Shaping a nanobody against an S1 motif protein

An aspartate on a loop, just past a helix bearing valines and alanine, puts a negative charge beside a hydrophobic patch. This is the site on our target, an S1 motif domain-containing protein from Pseudonocardiaceae, shown here as what may be a single domain. The binder is a nanobody of 115 residues.

Target sequence: MSPTENWREFVVAHADGGVLDGVVTRVLPFGAFVEVAPGMEGLLPTVGGTGPFAAGAAVAVRLDKLDVQNRRFSLTLA

Starting binder sequence: QVQLVESGGALVQPGGSLRLSCAASGFTVRDHIMRWYRQAPGKEREWVAGMLRDSDITSYEDSVKGRFTISRDDARNTVYLQMNSLKPEDTAVYYCNVRIGRHYWGQGTQVTVSS

Every structure and effect described here comes from computer prediction, with nothing measured. Numbering runs sequentially along each chain and follows no antibody scheme.

At the start, the binder's CDR1 loop supplies Ile33 and Arg35, which face the end of the target's helix and its loop residue Asp16. From CDR2, Leu52, Arg53, Ile57 and Ser59 spread over the helix and its surroundings, while Arg99 of CDR3 rests against Asp16. Each mutant is made from the best design so far, called the working design, and compared with it.

Problem: Is predicted binding to the target preserved, improved, or reduced following R35S in CDR1?

Solution: Greatly reduced. The binder's Arg35 forms a salt bridge with target Asp16 and hydrogen bonds to the backbone of Val12 and Ala13. Serine is uncharged and probably too short to reach these partners, and the mutant cannot be placed reliably on the target. Arg35 stays.

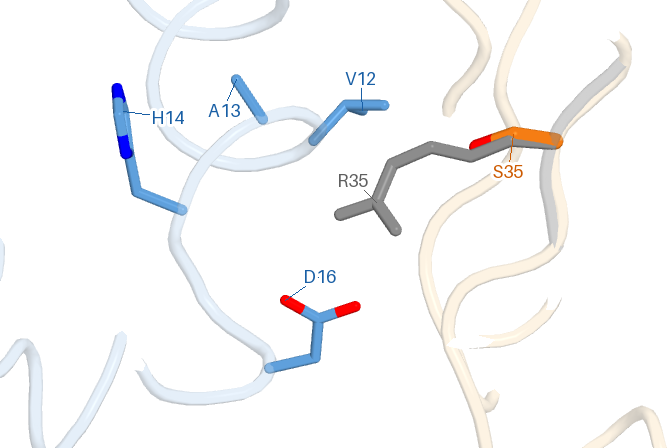
R35S, laid onto the earlier design's pose, with the old side chain in gray, the new one in orange, and target Val12, Ala13, His14 and Asp16 in blue. Each close-up shows one of several predicted models, with close polar atoms joined by dashes; some don't hold up in repeat predictions, and the text doesn't count them.

Problem: Evaluate I33V in CDR1: is it predicted to be a better binder, a worse binder, or equivalent?

Solution: A much better binder. Ile33 lies against target Val12, Ala15 and Asp16, whereas valine, one carbon smaller, gives up Val12. Elsewhere on the binder, Leu52 picks up Val12, Arg53 gains a hydrogen bond to the backbone of target Asp64, and Arg99 forms a salt bridge with Asp16. The smaller side chain may let its neighbors settle more closely. I33V enters the working design.

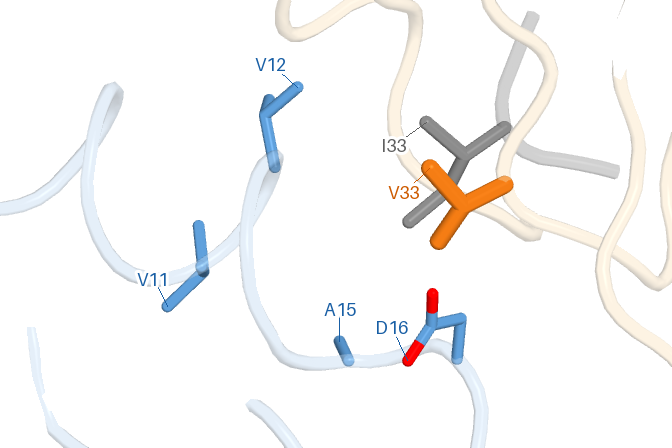
I33V beside target Val11, Val12, Ala15 and Asp16.

Problem: Is the R53W variant, changed in CDR2, expected to bind more tightly than the working design?

Solution: No, predicted binding is far weaker. The binder's Arg53 hydrogen bonds to the backbone of target Ala15 and Asp64. Tryptophan's rigid ring system probably cannot stand in for a flexible arm with several hydrogen bond donors, and no trustworthy complex emerges. Arg53 is kept.

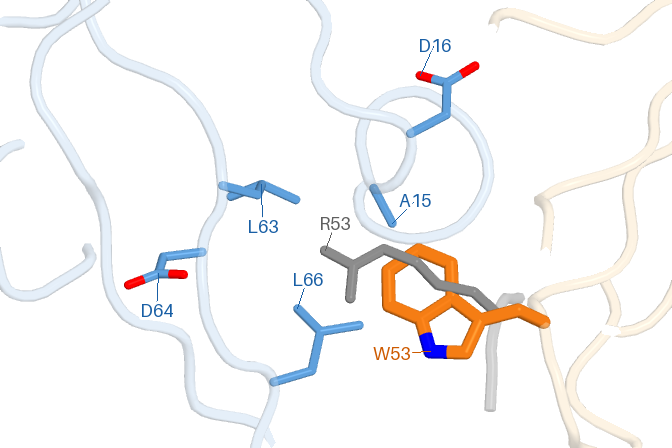
R53W beside target Ala15, Asp16, Leu63, Asp64 and Leu66.

Problem: If L52Y were made in CDR2, would predicted binding suffer?

Solution: Yes, severely. The binder's Leu52 nestles among target Val11, Val12 and Leu66, an aliphatic side chain on an aliphatic patch. Tyrosine brings a longer, flat ring and a polar hydroxyl, which may not fit there. The mutant's position on the target is uncertain, and leucine remains.

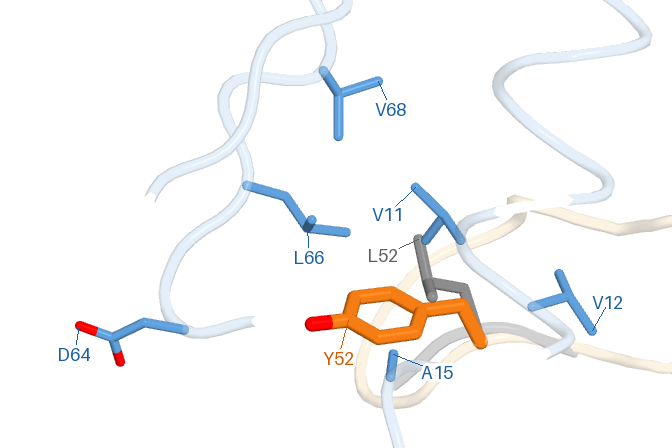
L52Y with target Val11, Val12, Ala15, Asp64, Leu66 and Val68.

Problem: Does R99Y in CDR3 preserve, improve, or reduce predicted binding?

Solution: It reduces it sharply. The binder's Arg99 both leans on target Asp16 and pairs with its charge. Tyrosine offers bulk but cannot form a salt bridge, a likely reason why the mutant finds no convincing binding mode. The working design keeps Arg99.

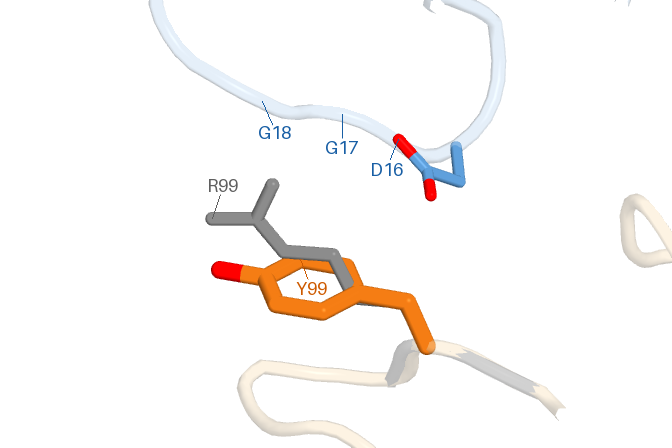
R99Y near target Asp16, Gly17 and Gly18.

Problem: Evaluate S59F in CDR2: better, worse, or equivalent in the prediction?

Solution: Much worse. The binder's small Ser59 sits against Val12 on the target's helix. A phenyl ring might seem a good partner for valine, but there may be no room for it so near the helix. The modelled complex is unreliable, and the change is dropped.

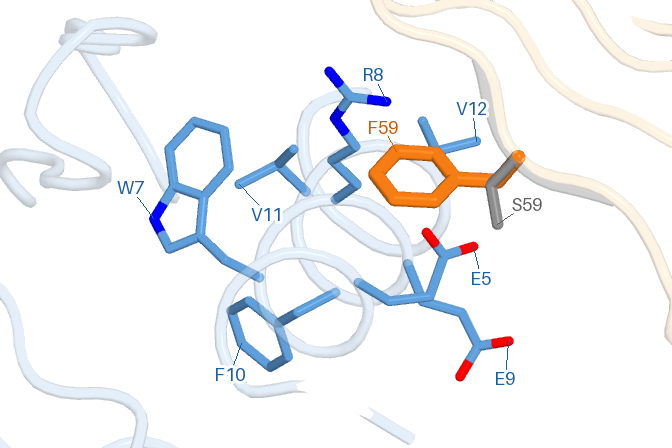
S59F, laid onto the earlier design's pose, by target Arg8, Glu9, Val12 and their neighbors.

Problem: Does S55R in CDR2 give tighter predicted binding than the working design?

Solution: No, it is far weaker. The binder's Ser55 only grazes target Val68, and with arginine there is no dependable pose. So light a contact does not explain so large a loss, though a long side chain could disturb the CDR2 loop. Serine stays.

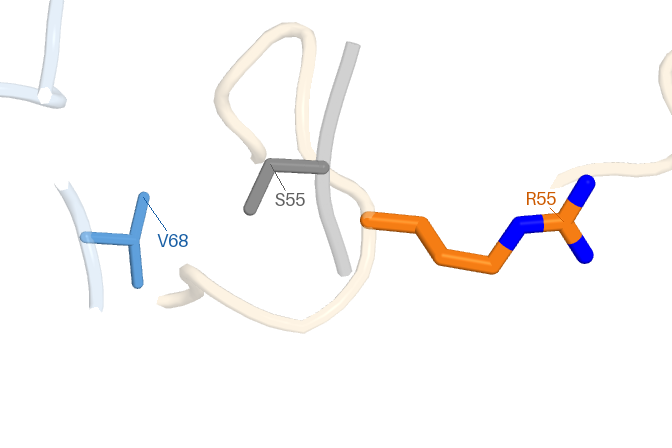
S55R, laid onto the earlier design's pose, near target Val68.

Problem: Would G50D in CDR2 hurt predicted binding?

Solution: Yes, badly. The binder's Gly50 makes only glancing contact with target Val12. Aspartate adds a charged side chain where there was none, next to a hydrophobic residue, so crowding and the cost of burying a charge are both plausible. The mutant has no credible placement and is set aside.

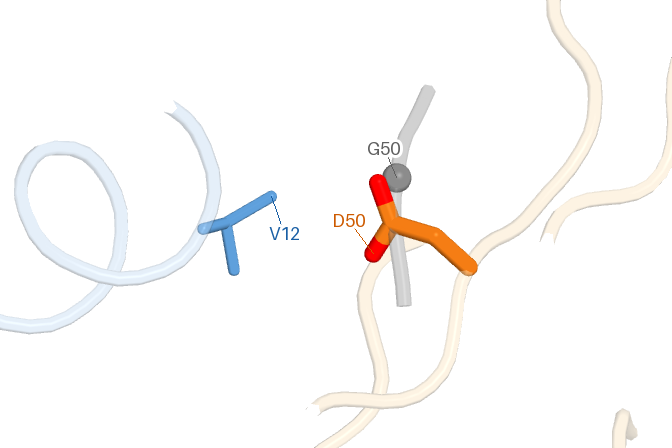
G50D next to target Val12.

Problem: Is predicted binding preserved, improved, or reduced following I57V in CDR2?

Solution: Improved. The binder's Ile57 rests on target Arg8 and Val68, and valine touches the same residues. The contacts therefore do not explain the gain, although a shorter branched side chain may fit more comfortably. The working design now carries I33V and I57V.

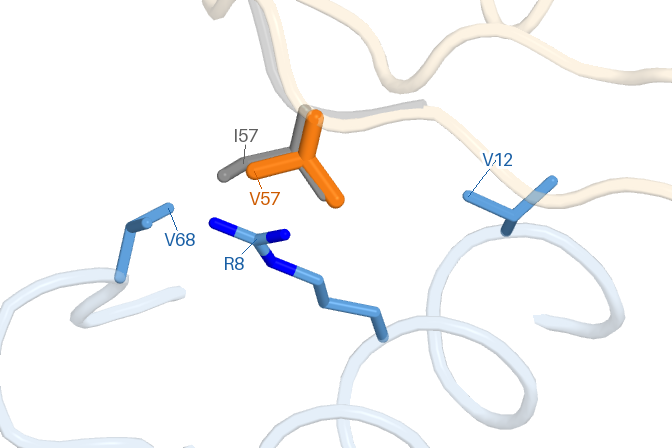
I57V with target Arg8, Val12 and Val68.

Problem: Is S59G in CDR2 predicted to make a better binder, a worse binder, or an equivalent one?

Solution: A far worse binder. In the current working design, Ser59 touches target Glu9 as well as Val12. Glycine removes the side chain and loosens the backbone, and the prediction no longer settles on a complex. Since phenylalanine also fares poorly, this position seems to need something small but not absent. Ser59 is retained.

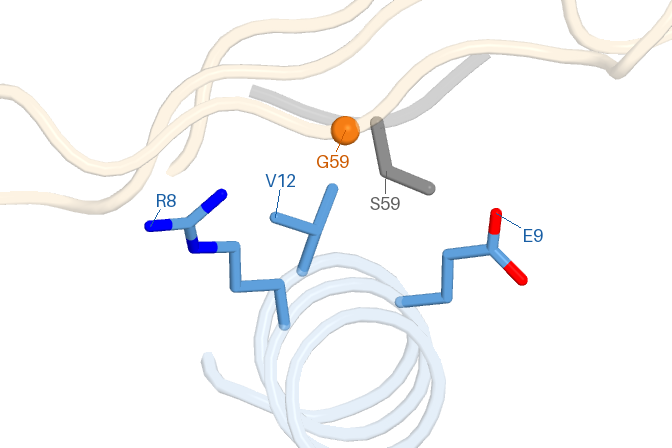
S59G beside target Arg8, Glu9 and Val12.

Problem: Is the G50F variant, changed in CDR2, expected to bind more tightly than the working design?

Solution: No, predicted binding is much weaker, with no reliable arrangement of the two proteins. Phenylalanine suits the chemistry of target Val12, which the binder's Gly50 just brushes, yet it fares poorly as aspartate does. That suggests a shortage of space more than a problem of charge. Glycine stays.

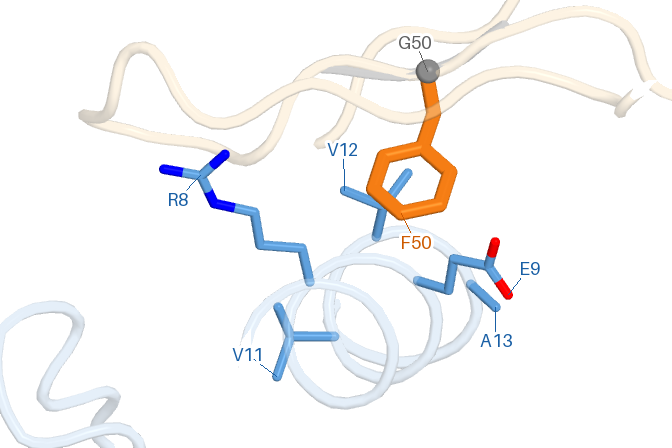
G50F, laid onto the earlier design's pose, by target Arg8, Glu9, Val11, Val12 and Ala13.

Problem: If R53W were made now, with Val57 in place, would predicted binding suffer?

Solution: Yes, heavily. Here the binder's Arg53 hydrogen bonds to the backbone of target Ala15 and Asp64 and also lies against Leu66. This time the mutant can be placed: tryptophan rests on Ala15 and Leu66, but the hydrogen bonds vanish, and the binder's Arg35 loses its packing against Asp16. Nonpolar contact apparently cannot repay those losses, so Arg53 remains.

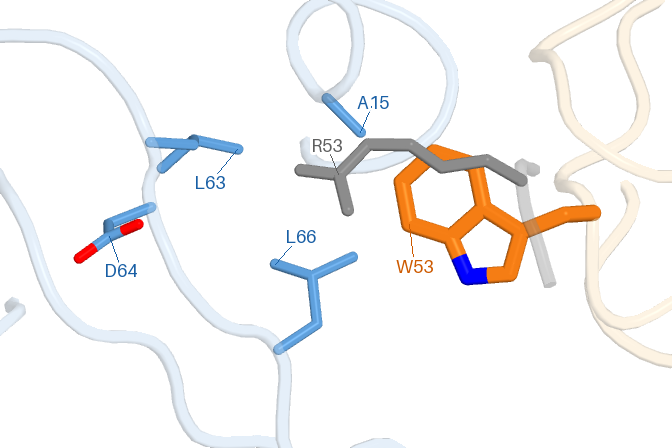
R53W with target Ala15, Leu63, Asp64 and Leu66.

Problem: Following S55M in CDR2, is predicted binding preserved, improved, or reduced?

Solution: Strongly reduced. Methionine could in principle build on the faint contact between the binder's Ser55 and target Val68, but the mutant's pose is doubtful. The contacts again offer little explanation. With a charged and a nonpolar replacement both losing, the loop may depend on serine's small size or its hydroxyl. Ser55 is kept.

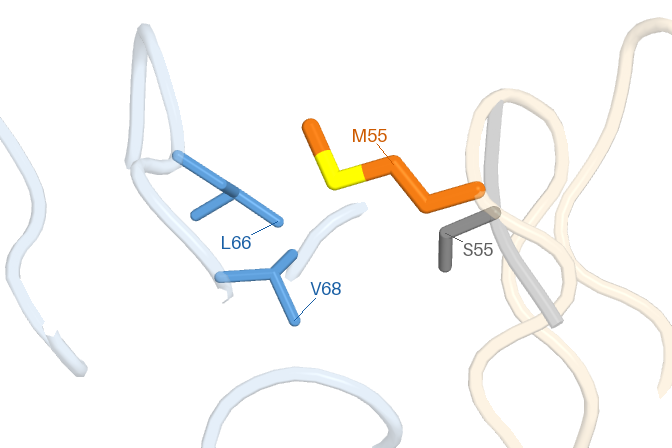
S55M near target Leu66 and Val68.

Problem: Evaluate R35I in CDR1: a better, worse, or equivalent binder by prediction?

Solution: A much worse binder. The binder's Arg35 now packs against target Asp16, in addition to its salt bridge there and its hydrogen bonds to the Val12 and Ala13 backbone. Isoleucine's side chain can make neither kind of polar bond, and no convincing complex results. As with serine, the missing charge and reach are the likely cause. The change is discarded.

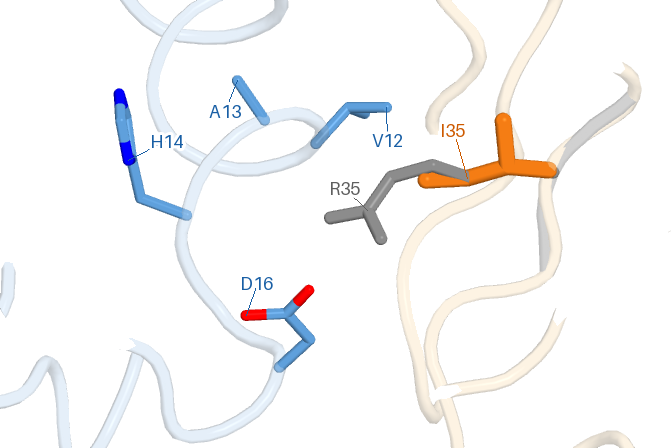
R35I, laid onto the earlier design's pose, with target Val12, Ala13, His14 and Asp16.

Problem: Does G50N in CDR2 tighten predicted binding relative to the working design?

Solution: No, it weakens it greatly and leaves the binder's placement unresolved. Asparagine is about the size of aspartate but neutral. Charged, aromatic and neutral polar replacements all lose, so the light contact between the binder's Gly50 and target Val12 probably marks a tight space, or a backbone that needs glycine. Gly50 stays.

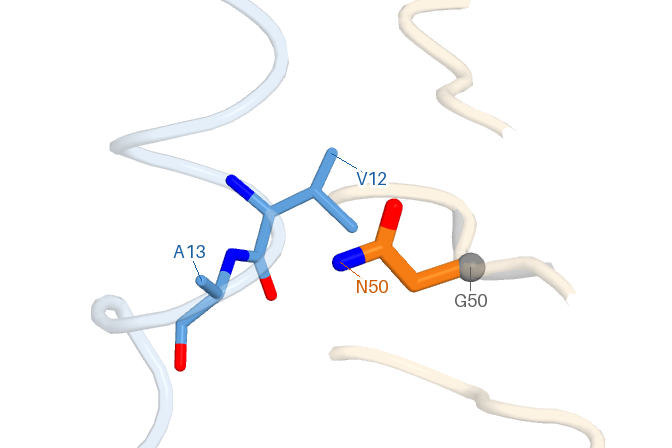
G50N, laid onto the earlier design's pose, beside target Val12 and Ala13.

Problem: If R35K were made in CDR1, would predicted binding suffer?

Solution: No, it would actually improve. Lysine keeps the salt bridge with target Asp16 and the hydrogen bond to the Ala13 backbone, while giving up arginine's bond to Val12 and its packing on Asp16. Set beside serine and isoleucine, this suggests that a positive charge on a long arm is what matters. The contacts do not show why lysine comes out ahead, though its slimmer tip may fit more easily. R35K joins the working design.

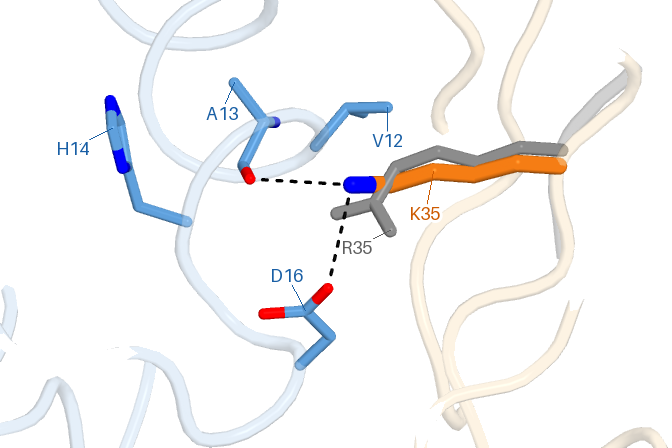
R35K with target Val12, Ala13, His14 and Asp16.

Problem: With Lys35 in place, is predicted binding preserved, improved, or reduced following V57I in CDR2?

Solution: Reduced. Restoring the binder's original isoleucine leaves target Arg8 and Val68 as its partners, so the contacts again give no reason for the difference. Still, valine is preferred with either arginine or lysine at position 35, and Val57 stays.

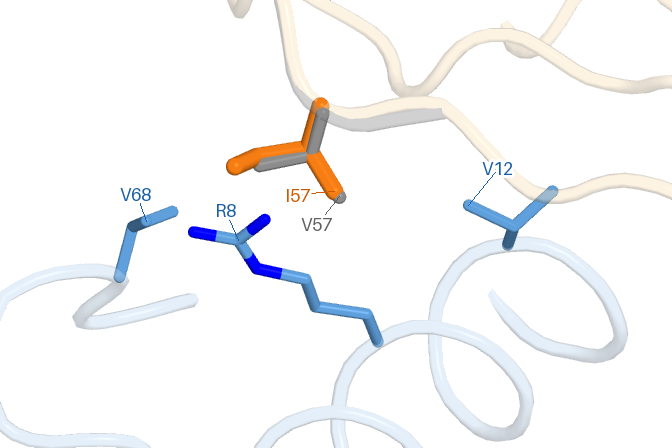
V57I with target Arg8, Val12 and Val68.

The best design overall carries I33V, R35K and I57V. It is predicted to bind far better than the starting nanobody, and its modelled interface is a confident one.

Final binder sequence: QVQLVESGGALVQPGGSLRLSCAASGFTVRDHVMKWYRQAPGKEREWVAGMLRDSDVTSYEDSVKGRFTISRDDARNTVYLQMNSLKPEDTAVYYCNVRIGRHYWGQGTQVTVSS

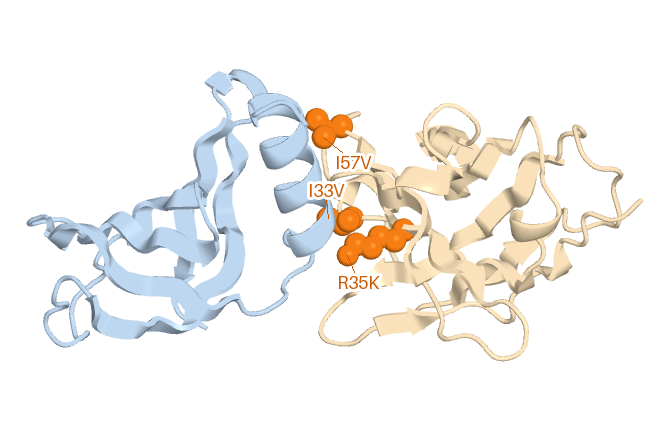
The whole final complex, with the target in pale blue, the binder in pale orange, and the side chains that differ from the start as orange spheres.

What does this target want from a binder? The predictions favor positive charge around its Asp16, supplied by binder positions 35 and 99. Lysine does best of the residues tried at 35, where it also bonds to the target's Ala13 backbone, and arginine serves at 99. They also favor arginine at binder position 53, donating hydrogen bonds to the backbone of target Ala15 and Asp64.

For packing, the predictions favor modest aliphatic side chains: binder Val33 against target Ala15 and Asp16, Leu52 on the patch of Val11, Val12 and Leu66, and Val57 against Arg8 and Val68. They favor leaving the binder's Gly50, Ser55 and Ser59 as they are, however minor their contacts look.

They argue against removing those positive charges, enlarging the small residues, stripping Ser59 to glycine, or placing aromatic rings at binder positions 50, 52, 53, 59 or 99. Every predicted gain here comes from a slightly smaller side chain that keeps the chemistry of the one it replaces.